The starting design is a nanobody directed at a DUF6916 family protein from Sphingomonas.

Target sequence: MTEELLPRPMVLEEFTPLVGKIVRVDCEPRNVDLTLVEAAPLPDRGATPRPPFVVIFHSDPKVKLLAGIYAMRSGSFGPALVYLENTVPPRDAVPGHYYQAVFN

Starting nanobody: QVQLQESGGGLVQAGGSLRLSCAASGSISKFLYMGWYRQAPGKEREQVAGIYLTGGTHYADSVKGRFTISRDNDTVYLQMNSLKPEDTAVYYCAAYSLLSAYSGRSSPYWGQGTQVTVSS

In silico complex, binder last:
Amino acid sequence: MTEELLPRPMVLEEFTPLVGKIVRVDCEPRNVDLTLVEAAPLPDRGATPRPPFVVIFHSDPKVKLLAGIYAMRSGSFGPALVYLENTVPPRDAVPGHYYQAVFN
Amino acid sequence: QVQLQESGGGLVQAGGSLRLSCAASGSISKFLYMGWYRQAPGKEREQVAGIYLTGGTHYADSVKGRFTISRDNDTVYLQMNSLKPEDTAVYYCAAYSLLSAYSGRSSPYWGQGTQVTVSS
Repeated sequence: MTEELLPRPMVLEEFTPLVGKIVRVDCEPRNVDLTLVEAAPLPDRGATPRPPFVVIFHSDPKVKLLAGIYAMRSGSFGPALVYLENTVPPRDAVPGHYYQAVFN
Repeated sequence: QVQLQESGGGLVQAGGSLRLSCAASGSISKFLYMGWYRQAPGKEREQVAGIYLTGGTHYADSVKGRFTISRDNDTVYLQMNSLKPEDTAVYYCAAYSLLSAYSGRSSPYWGQGTQVTVSS
């Protein structure tokens, strides 16, 4: 029987230790490594059940993920379901693809 | 502050080999990308090779098959084999810090360069 991974709430402090670390994402045909490049709070207007934040990931140019939900792991973190979507890189960014996960 | 220090340059005969090293100090920040650039007299600085934190690499066409970039944490290496006189240049290490969606852009750091001279 395949073990089912379920969504759970997460907080910024789970991701800040992973900044600069490799994160592995389960996908077909083979798993993909990303670099976690930033984890930062978003403006908190009191409208969300938990303090909102964003996590930014980078893949080298040869690796391209579609937007979707992925099981993600790094060291003792995870596996955990994270929704990734493409985002616009900063000006003069290192080449590759950038993804964000927004938590509200 | 981050400081990059290159080493391993020198004078070598054509067909020979050199291994360049670049060590970063003064920061616990990770670098998303580290690479080697070179500038020959009278020419524009050009990218030679680069390596991402995930291990992805790329090379300029002029060095493919002869040069190998590798990385151990915040130290990057360039193994240069089958050297040719046209490889003569000052070689610079570059490192790009992690990017921040809230703080803006990546800021590259540069070493001071190491001379590589290949005699014919």

All structures and binding changes described here come from computation, not from experiments. Residues are numbered sequentially along each chain, without an antibody numbering scheme.

The nanobody lies across several target strands and their neighbouring loops. In CDR1, Leu32 rests on the target's Thr35, Val37, His58 and Val94. CDR2 covers target residues Asp33 to Thr35 and reaches Pro61 and Pro95. CDR3 touches the target's Val37, Ile56 and Val94 and hydrogen-bonds to its Glu38. Each variant alters the baseline, meaning the best nanobody so far.

## Variant 1: Thr54Val

Thr54 in CDR2 lies against the target's Asp33 and Leu34. Valine here is predicted to weaken binding, and no reliable pose emerges. The two side chains are similar in size, so threonine's hydroxyl may matter.

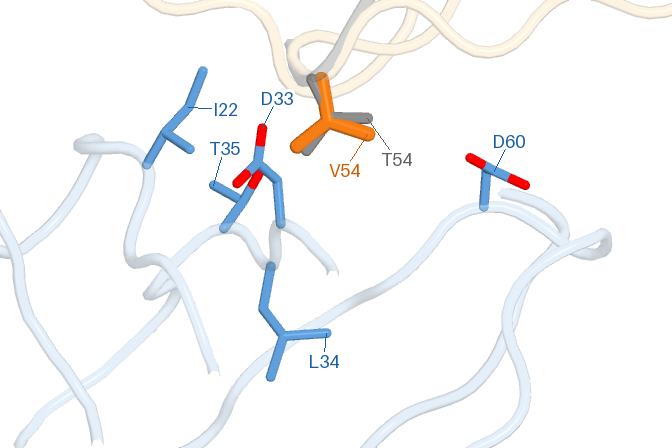
Thr54Val near target Asp33 and Leu34, with the old side chain gray, the new one orange and target residues blue. Only one of the repeated predictions is pictured each time, with dashes for its possible hydrogen bonds; the discussion ignores those that don't recur across predictions.

## Variant 2: Leu98Tyr

Tyrosine replaces CDR3's Leu98, which contacts target Val19, Gly20 and Val37. The variant comes out behind in the prediction and cannot be placed with confidence. An aromatic ring is probably too large for this spot.

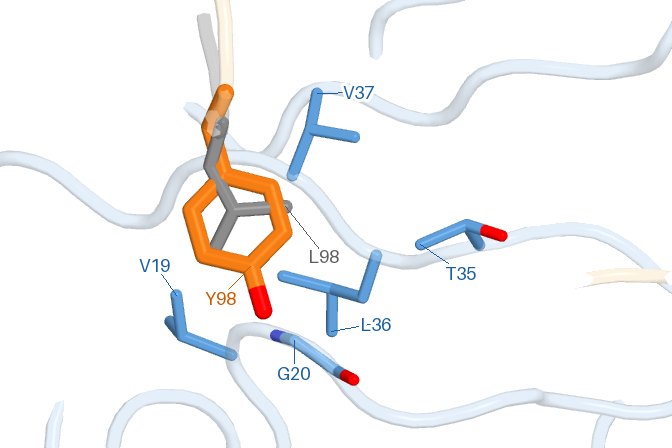
Leu98Tyr beside target Val19, Gly20 and Val37.

## Variant 3: Arg105Gly

Arg105 in CDR3 only grazes the target's Pro90 and Arg91. With glycine, the modelled interface deteriorates and the pose becomes uncertain. Such faint contacts do not explain the loss, though glycine might loosen the loop.

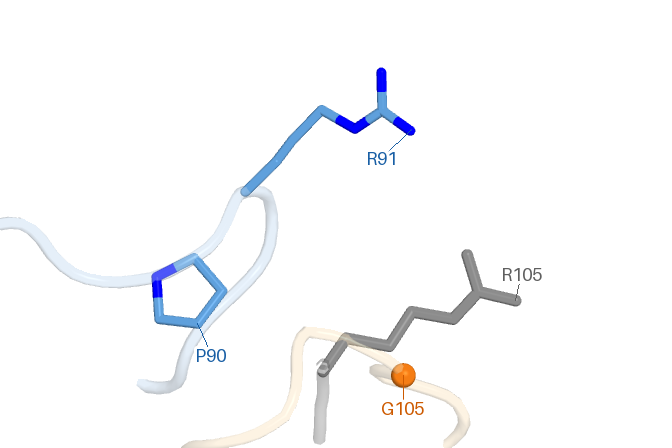
Arg105Gly near target Pro90 and Arg91.

## Variant 4: Ser103Arg and Ser106Gly

Both serines are in CDR3, where Ser103 has no consistent partner and Ser106 brushes target Asp92 and Val94. Together the substitutions are predicted to strengthen binding, and both enter the baseline.

The pose shifts. Arg103 forms a salt bridge with target Glu38, which loses its hydrogen bonds to the binder's Ser100, Ala101 and Tyr102. Ala101 now rests on target Val94 and pairs with it backbone to backbone, while binder Lys30 ends up near the like-charged target Lys21. Gly106 makes no lasting contact. The salt bridge plausibly helps, but neither substitution is tested alone.

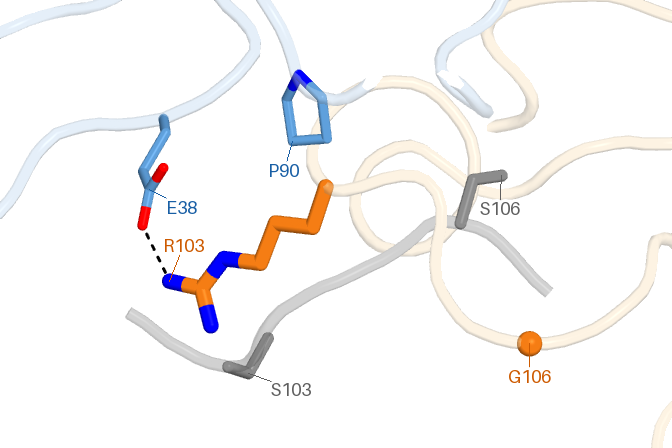
Ser103Arg and Ser106Gly with target Glu38 and Pro90, the old binder laid onto the new pose.

## Variant 5: Tyr52Leu and Leu53Ile

In CDR2, Tyr52 touches target His58, Asp60, Pro61 and Val94 and hydrogen-bonds to the backbone of target Pro95. Its neighbour Leu53 meets target Thr35. The double variant is a far poorer predicted binder, with no dependable pose. Leucine lacks tyrosine's ring and hydroxyl, a likely cost, although isoleucine's different branching may contribute.

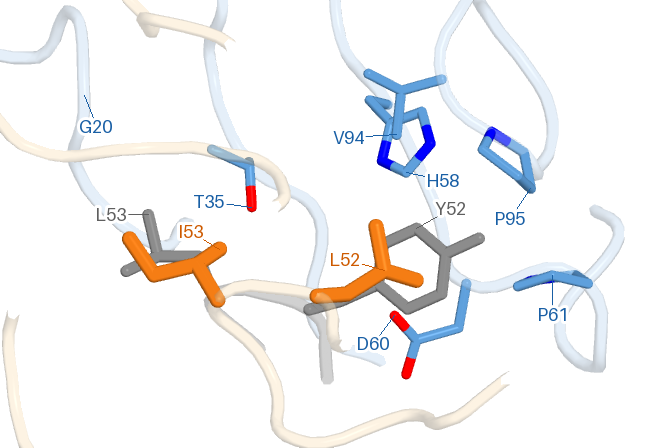
Tyr52Leu and Leu53Ile among target Thr35, His58, Pro61 and Pro95.

## Variant 6: Leu98Val

Binder Leu98, still against target Val19, Gly20 and Val37, is shortened to valine. The modelled interface improves, and the substitution is kept.

Val98 retains target Gly20 and Val37. Elsewhere, binder Leu53 gains target Ile22, while binder Tyr52 and Tyr102 lose target Val94 and Val37, respectively. Taken with Leu98Tyr, this suggests that a compact hydrophobic side chain fits best.

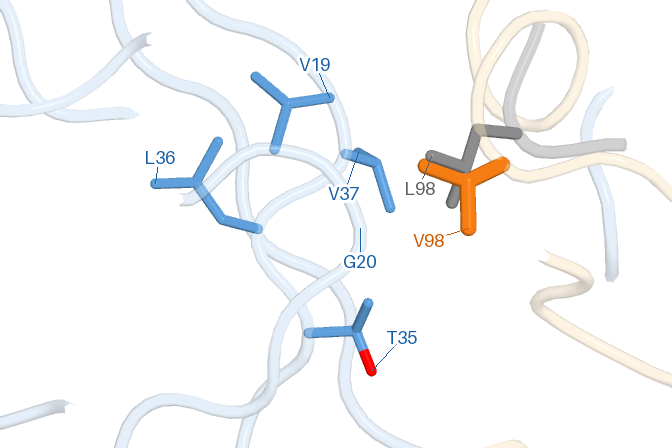
Leu98Val beside target Val19, Gly20 and Val37.

## Variant 7: Leu32Thr

Leu32 in CDR1 spans target Thr35, Val37, His58 and Val94. Threonine is predicted to weaken binding sharply, leaving no credible pose. Being shorter and more polar, it probably cannot fill this largely hydrophobic space.

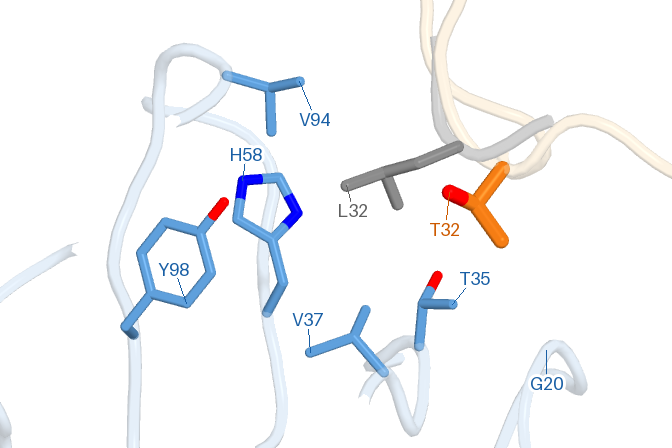
Leu32Thr among target Thr35, Val37, His58 and Val94.

## Variant 8: Lys30Ser and Tyr96Trp

CDR1's Lys30 leans on target Gly20, and CDR3's Tyr96 on target Val94. The pair of substitutions comes out ahead in the prediction and is carried forward.

Ser30 stays against Gly20 and adds a hydrogen bond to its backbone, Trp96 keeps the Val94 contact, and binder Tyr102 picks up target Val37 and Glu38. The hydrogen bond, the removal of a positive charge near target Lys21 and the broader ring could each help, but their shares cannot be separated.

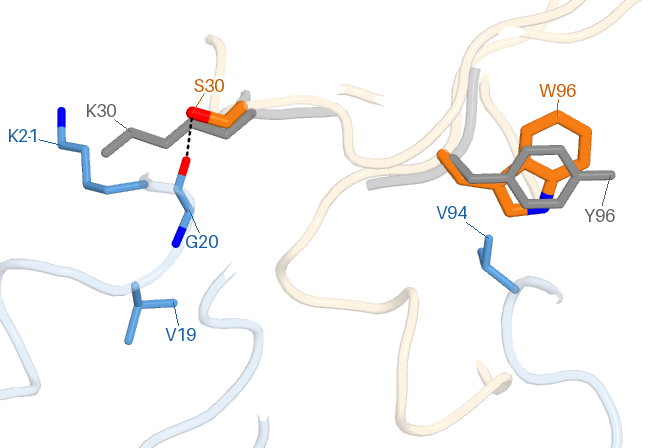
Lys30Ser and Tyr96Trp with target Gly20, Lys21 and Val94.

## Variant 9: Tyr102Val

Tyr102 in CDR3 reaches the target's Val37, Glu38, Ile56, Pro89, Pro90 and Tyr98. Valine gives a poorer predicted binder.

Of those contacts, only Val37 and Glu38 remain. Binder Tyr52 regains target Val94, but the binder loses its Ala101 backbone hydrogen bond and Arg103 salt bridge. The ring seems to brace the surrounding loop as well as cover the target.

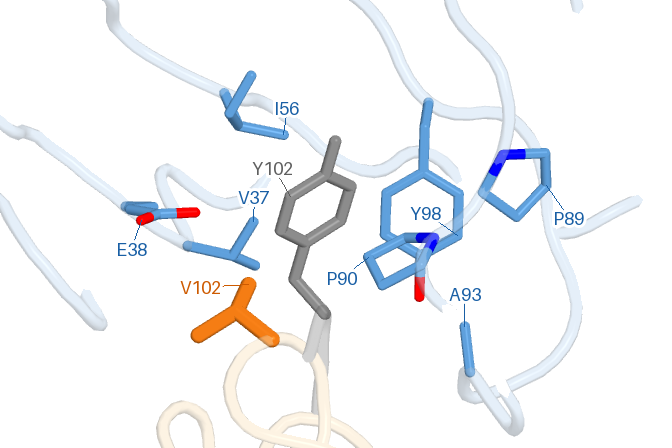
Tyr102Val with target Val37, Glu38, Ile56, Pro89, Pro90 and Tyr98.

## Variant 10: Tyr33Arg

Arginine replaces Tyr33, a CDR1 residue resting on target Val94. This is predicted to strengthen binding and becomes part of the baseline.

Arg33 also lies on Val94 and forms no salt bridge. Binder Tyr52 stops packing against target Pro95, though their hydrogen bond persists, and binder Tyr102 leaves target Val37 and Glu38. These contacts do not account for the gain.

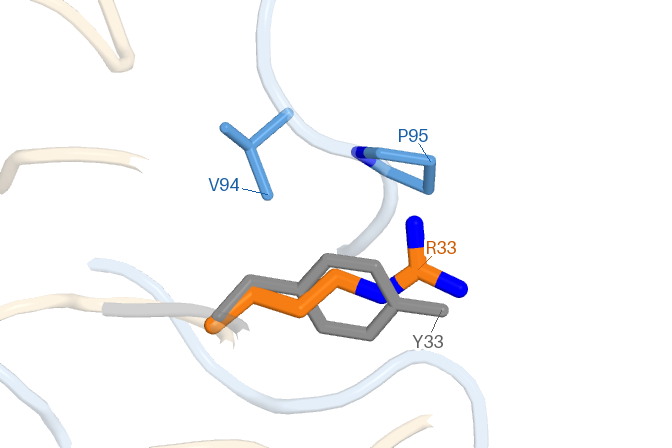
Tyr33Arg beside target Val94 and Pro95.

## Variant 11: Leu53Phe and Arg105Val

In the baseline, CDR2's Leu53 touches target Ile22, and CDR3's Arg105 now makes a salt bridge with target Asp92. With both replaced, the modelled interface deteriorates greatly and the placement is unreliable. Valine cannot keep the charge pair and phenylalanine may crowd Ile22, so either could be responsible.

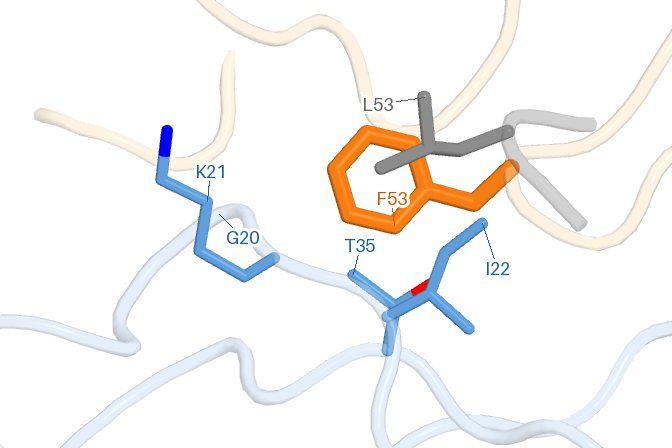
Leu53Phe near target Ile22 and Thr35, the variant laid onto the baseline pose.

## Variant 12: Tyr52Met and Arg103Leu

Binder Tyr52 contacts target His58, Asp60, Pro61 and the Pro95 backbone, while binder Arg103 pairs with target Glu38. This variant falls far behind in the prediction and has no trustworthy pose. Both replacements are nonpolar, so giving up the hydrogen bond, the salt bridge or both is a likely cause.

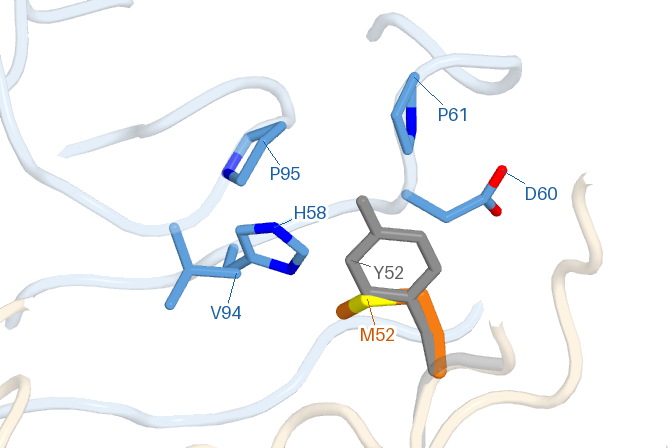
Tyr52Met near target His58, Pro61 and Pro95, overlaid on the baseline pose.

## Variant 13: Ser30Ile

Ser30 in CDR1 hydrogen-bonds to the backbone of target Gly20. Isoleucine is predicted to weaken binding substantially. The nanobody shifts, and Ile30 finds no stable contact. A bulky side chain without a hydroxyl appears ill suited to approaching this stretch of backbone.

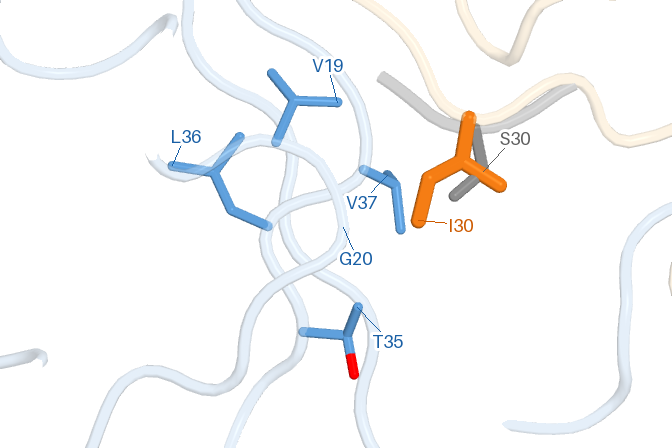
Ser30Ile near target Val19 and Gly20, the old binder laid onto the new pose.

## Variant 14: Leu53Glu

Binder Leu53, against target Ile22, becomes glutamate. The result is a much poorer predicted binder whose position is unresolved. Pressing a charge onto a hydrophobic side chain probably costs hydration without offering a partner in return.

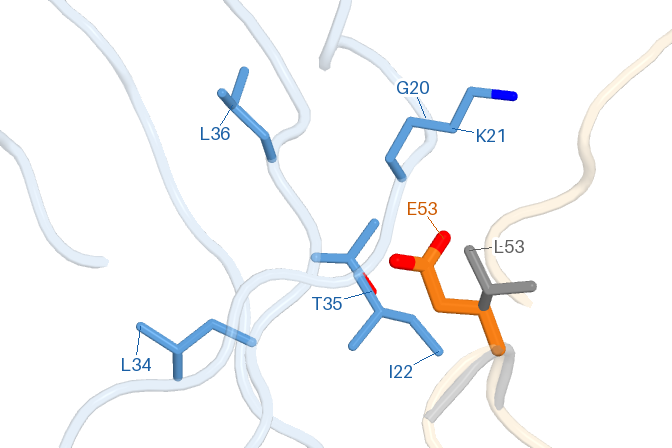
Leu53Glu near target Ile22 and Thr35, overlaid on the baseline pose.

## Variant 15: Trp96Asn and Arg103Gly

Within CDR3, Trp96 covers target Val94 and Arg103 bridges to target Glu38. The modelled interface deteriorates severely when both are replaced, and no convincing pose remains. Lost hydrophobic surface, lost charge pairing and a more flexible loop may all play a part.

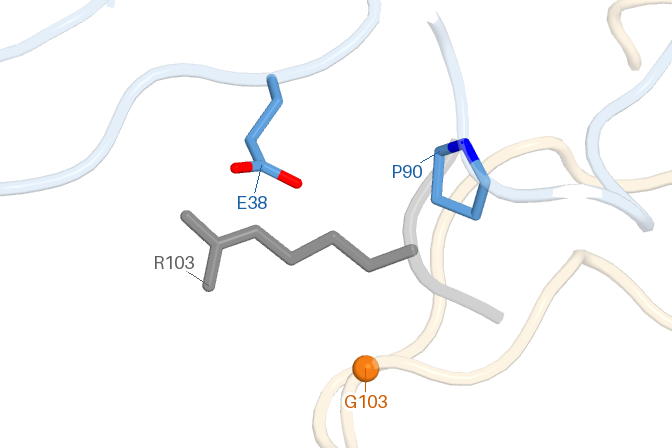
Arg103Gly near target Glu38 and Pro90, overlaid on the baseline pose.

## Variant 16: Gly56Arg

Gly56 in CDR2 makes only glancing contact with target Asp60. Arginine comes out far behind in the prediction, without a reliable pose. Despite the nearby negative charge, there may be no room for it, or the loop may need glycine's backbone freedom.

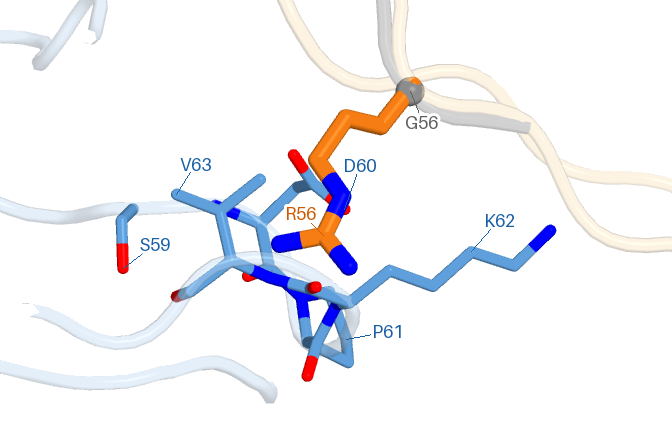
Gly56Arg near target Asp60, Pro61 and Lys62, overlaid on the baseline pose.

## Variant 17: Leu53Phe and Tyr102Arg

Binder Leu53 meets target Ile22, and binder Tyr102 sits on the target's Ile56, Pro89, Pro90 and Tyr98. The combination is predicted to weaken binding greatly, and the complex is left uncertain. Arginine probably matches that nonpolar patch poorly, but Leu53Phe, never tried alone, may share the blame.

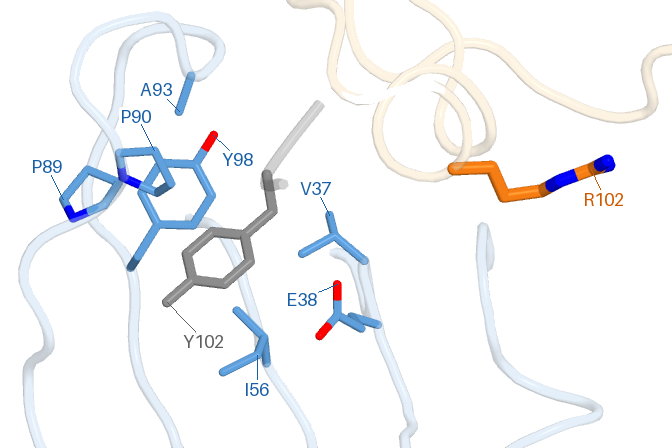
Tyr102Arg near target Ile56, Pro89, Pro90 and Tyr98, overlaid on the baseline pose.

## The resulting design

The best design is variant 10, a far better predicted binder than the start, with a confidently modelled interface. It carries Lys30Ser, Tyr33Arg, Tyr96Trp, Leu98Val, Ser103Arg and Ser106Gly.

Final nanobody: QVQLQESGGGLVQAGGSLRLSCAASGSISSFLRMGWYRQAPGKEREQVAGIYLTGGTHYADSVKGRFTISRDNDTVYLQMNSLKPEDTAVYYCAAWSVLSAYRGRGSPYWGQGTQVTVSS

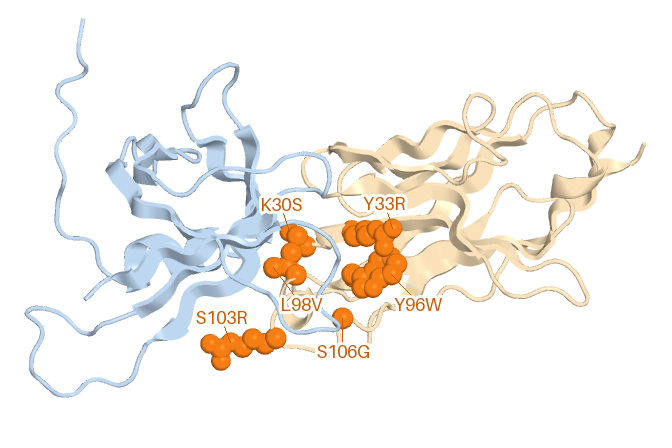
The final complex, with the target pale blue, the binder pale orange and side chains that differ from the start as orange spheres.

The predictions favor hydrophobic side chains sized to each patch. The binder's Leu32 lies between target Val37 and Val94, its compact Val98 against target Gly20 and Val37, and its Leu53 on target Ile22. Aromatic rings appear to suit the broader surfaces, with binder Tyr52 beside target His58 and Pro61, and binder Tyr102 over target Ile56, Pro89 and Pro90. Binder Arg33 and Trp96 add cover on target Val94.

Around these contacts, the predictions favor polar groups with definite partners. The binder's Ser30, Tyr52 and Ala101 hydrogen-bond to the target backbone at Gly20, Pro95 and Val94, respectively, and its Arg103 and Arg105 pair with target Glu38 and Asp92. The evidence for binder positions 52, 96 and 103 comes only from paired substitutions.

The changes predicted to be worth avoiding in the binder are bulk at positions 30, 56 and 98, a small polar residue at 32, negative charge at 53, and removal of the Thr54 hydroxyl, the rings at 52 and 102, or either CDR3 arginine.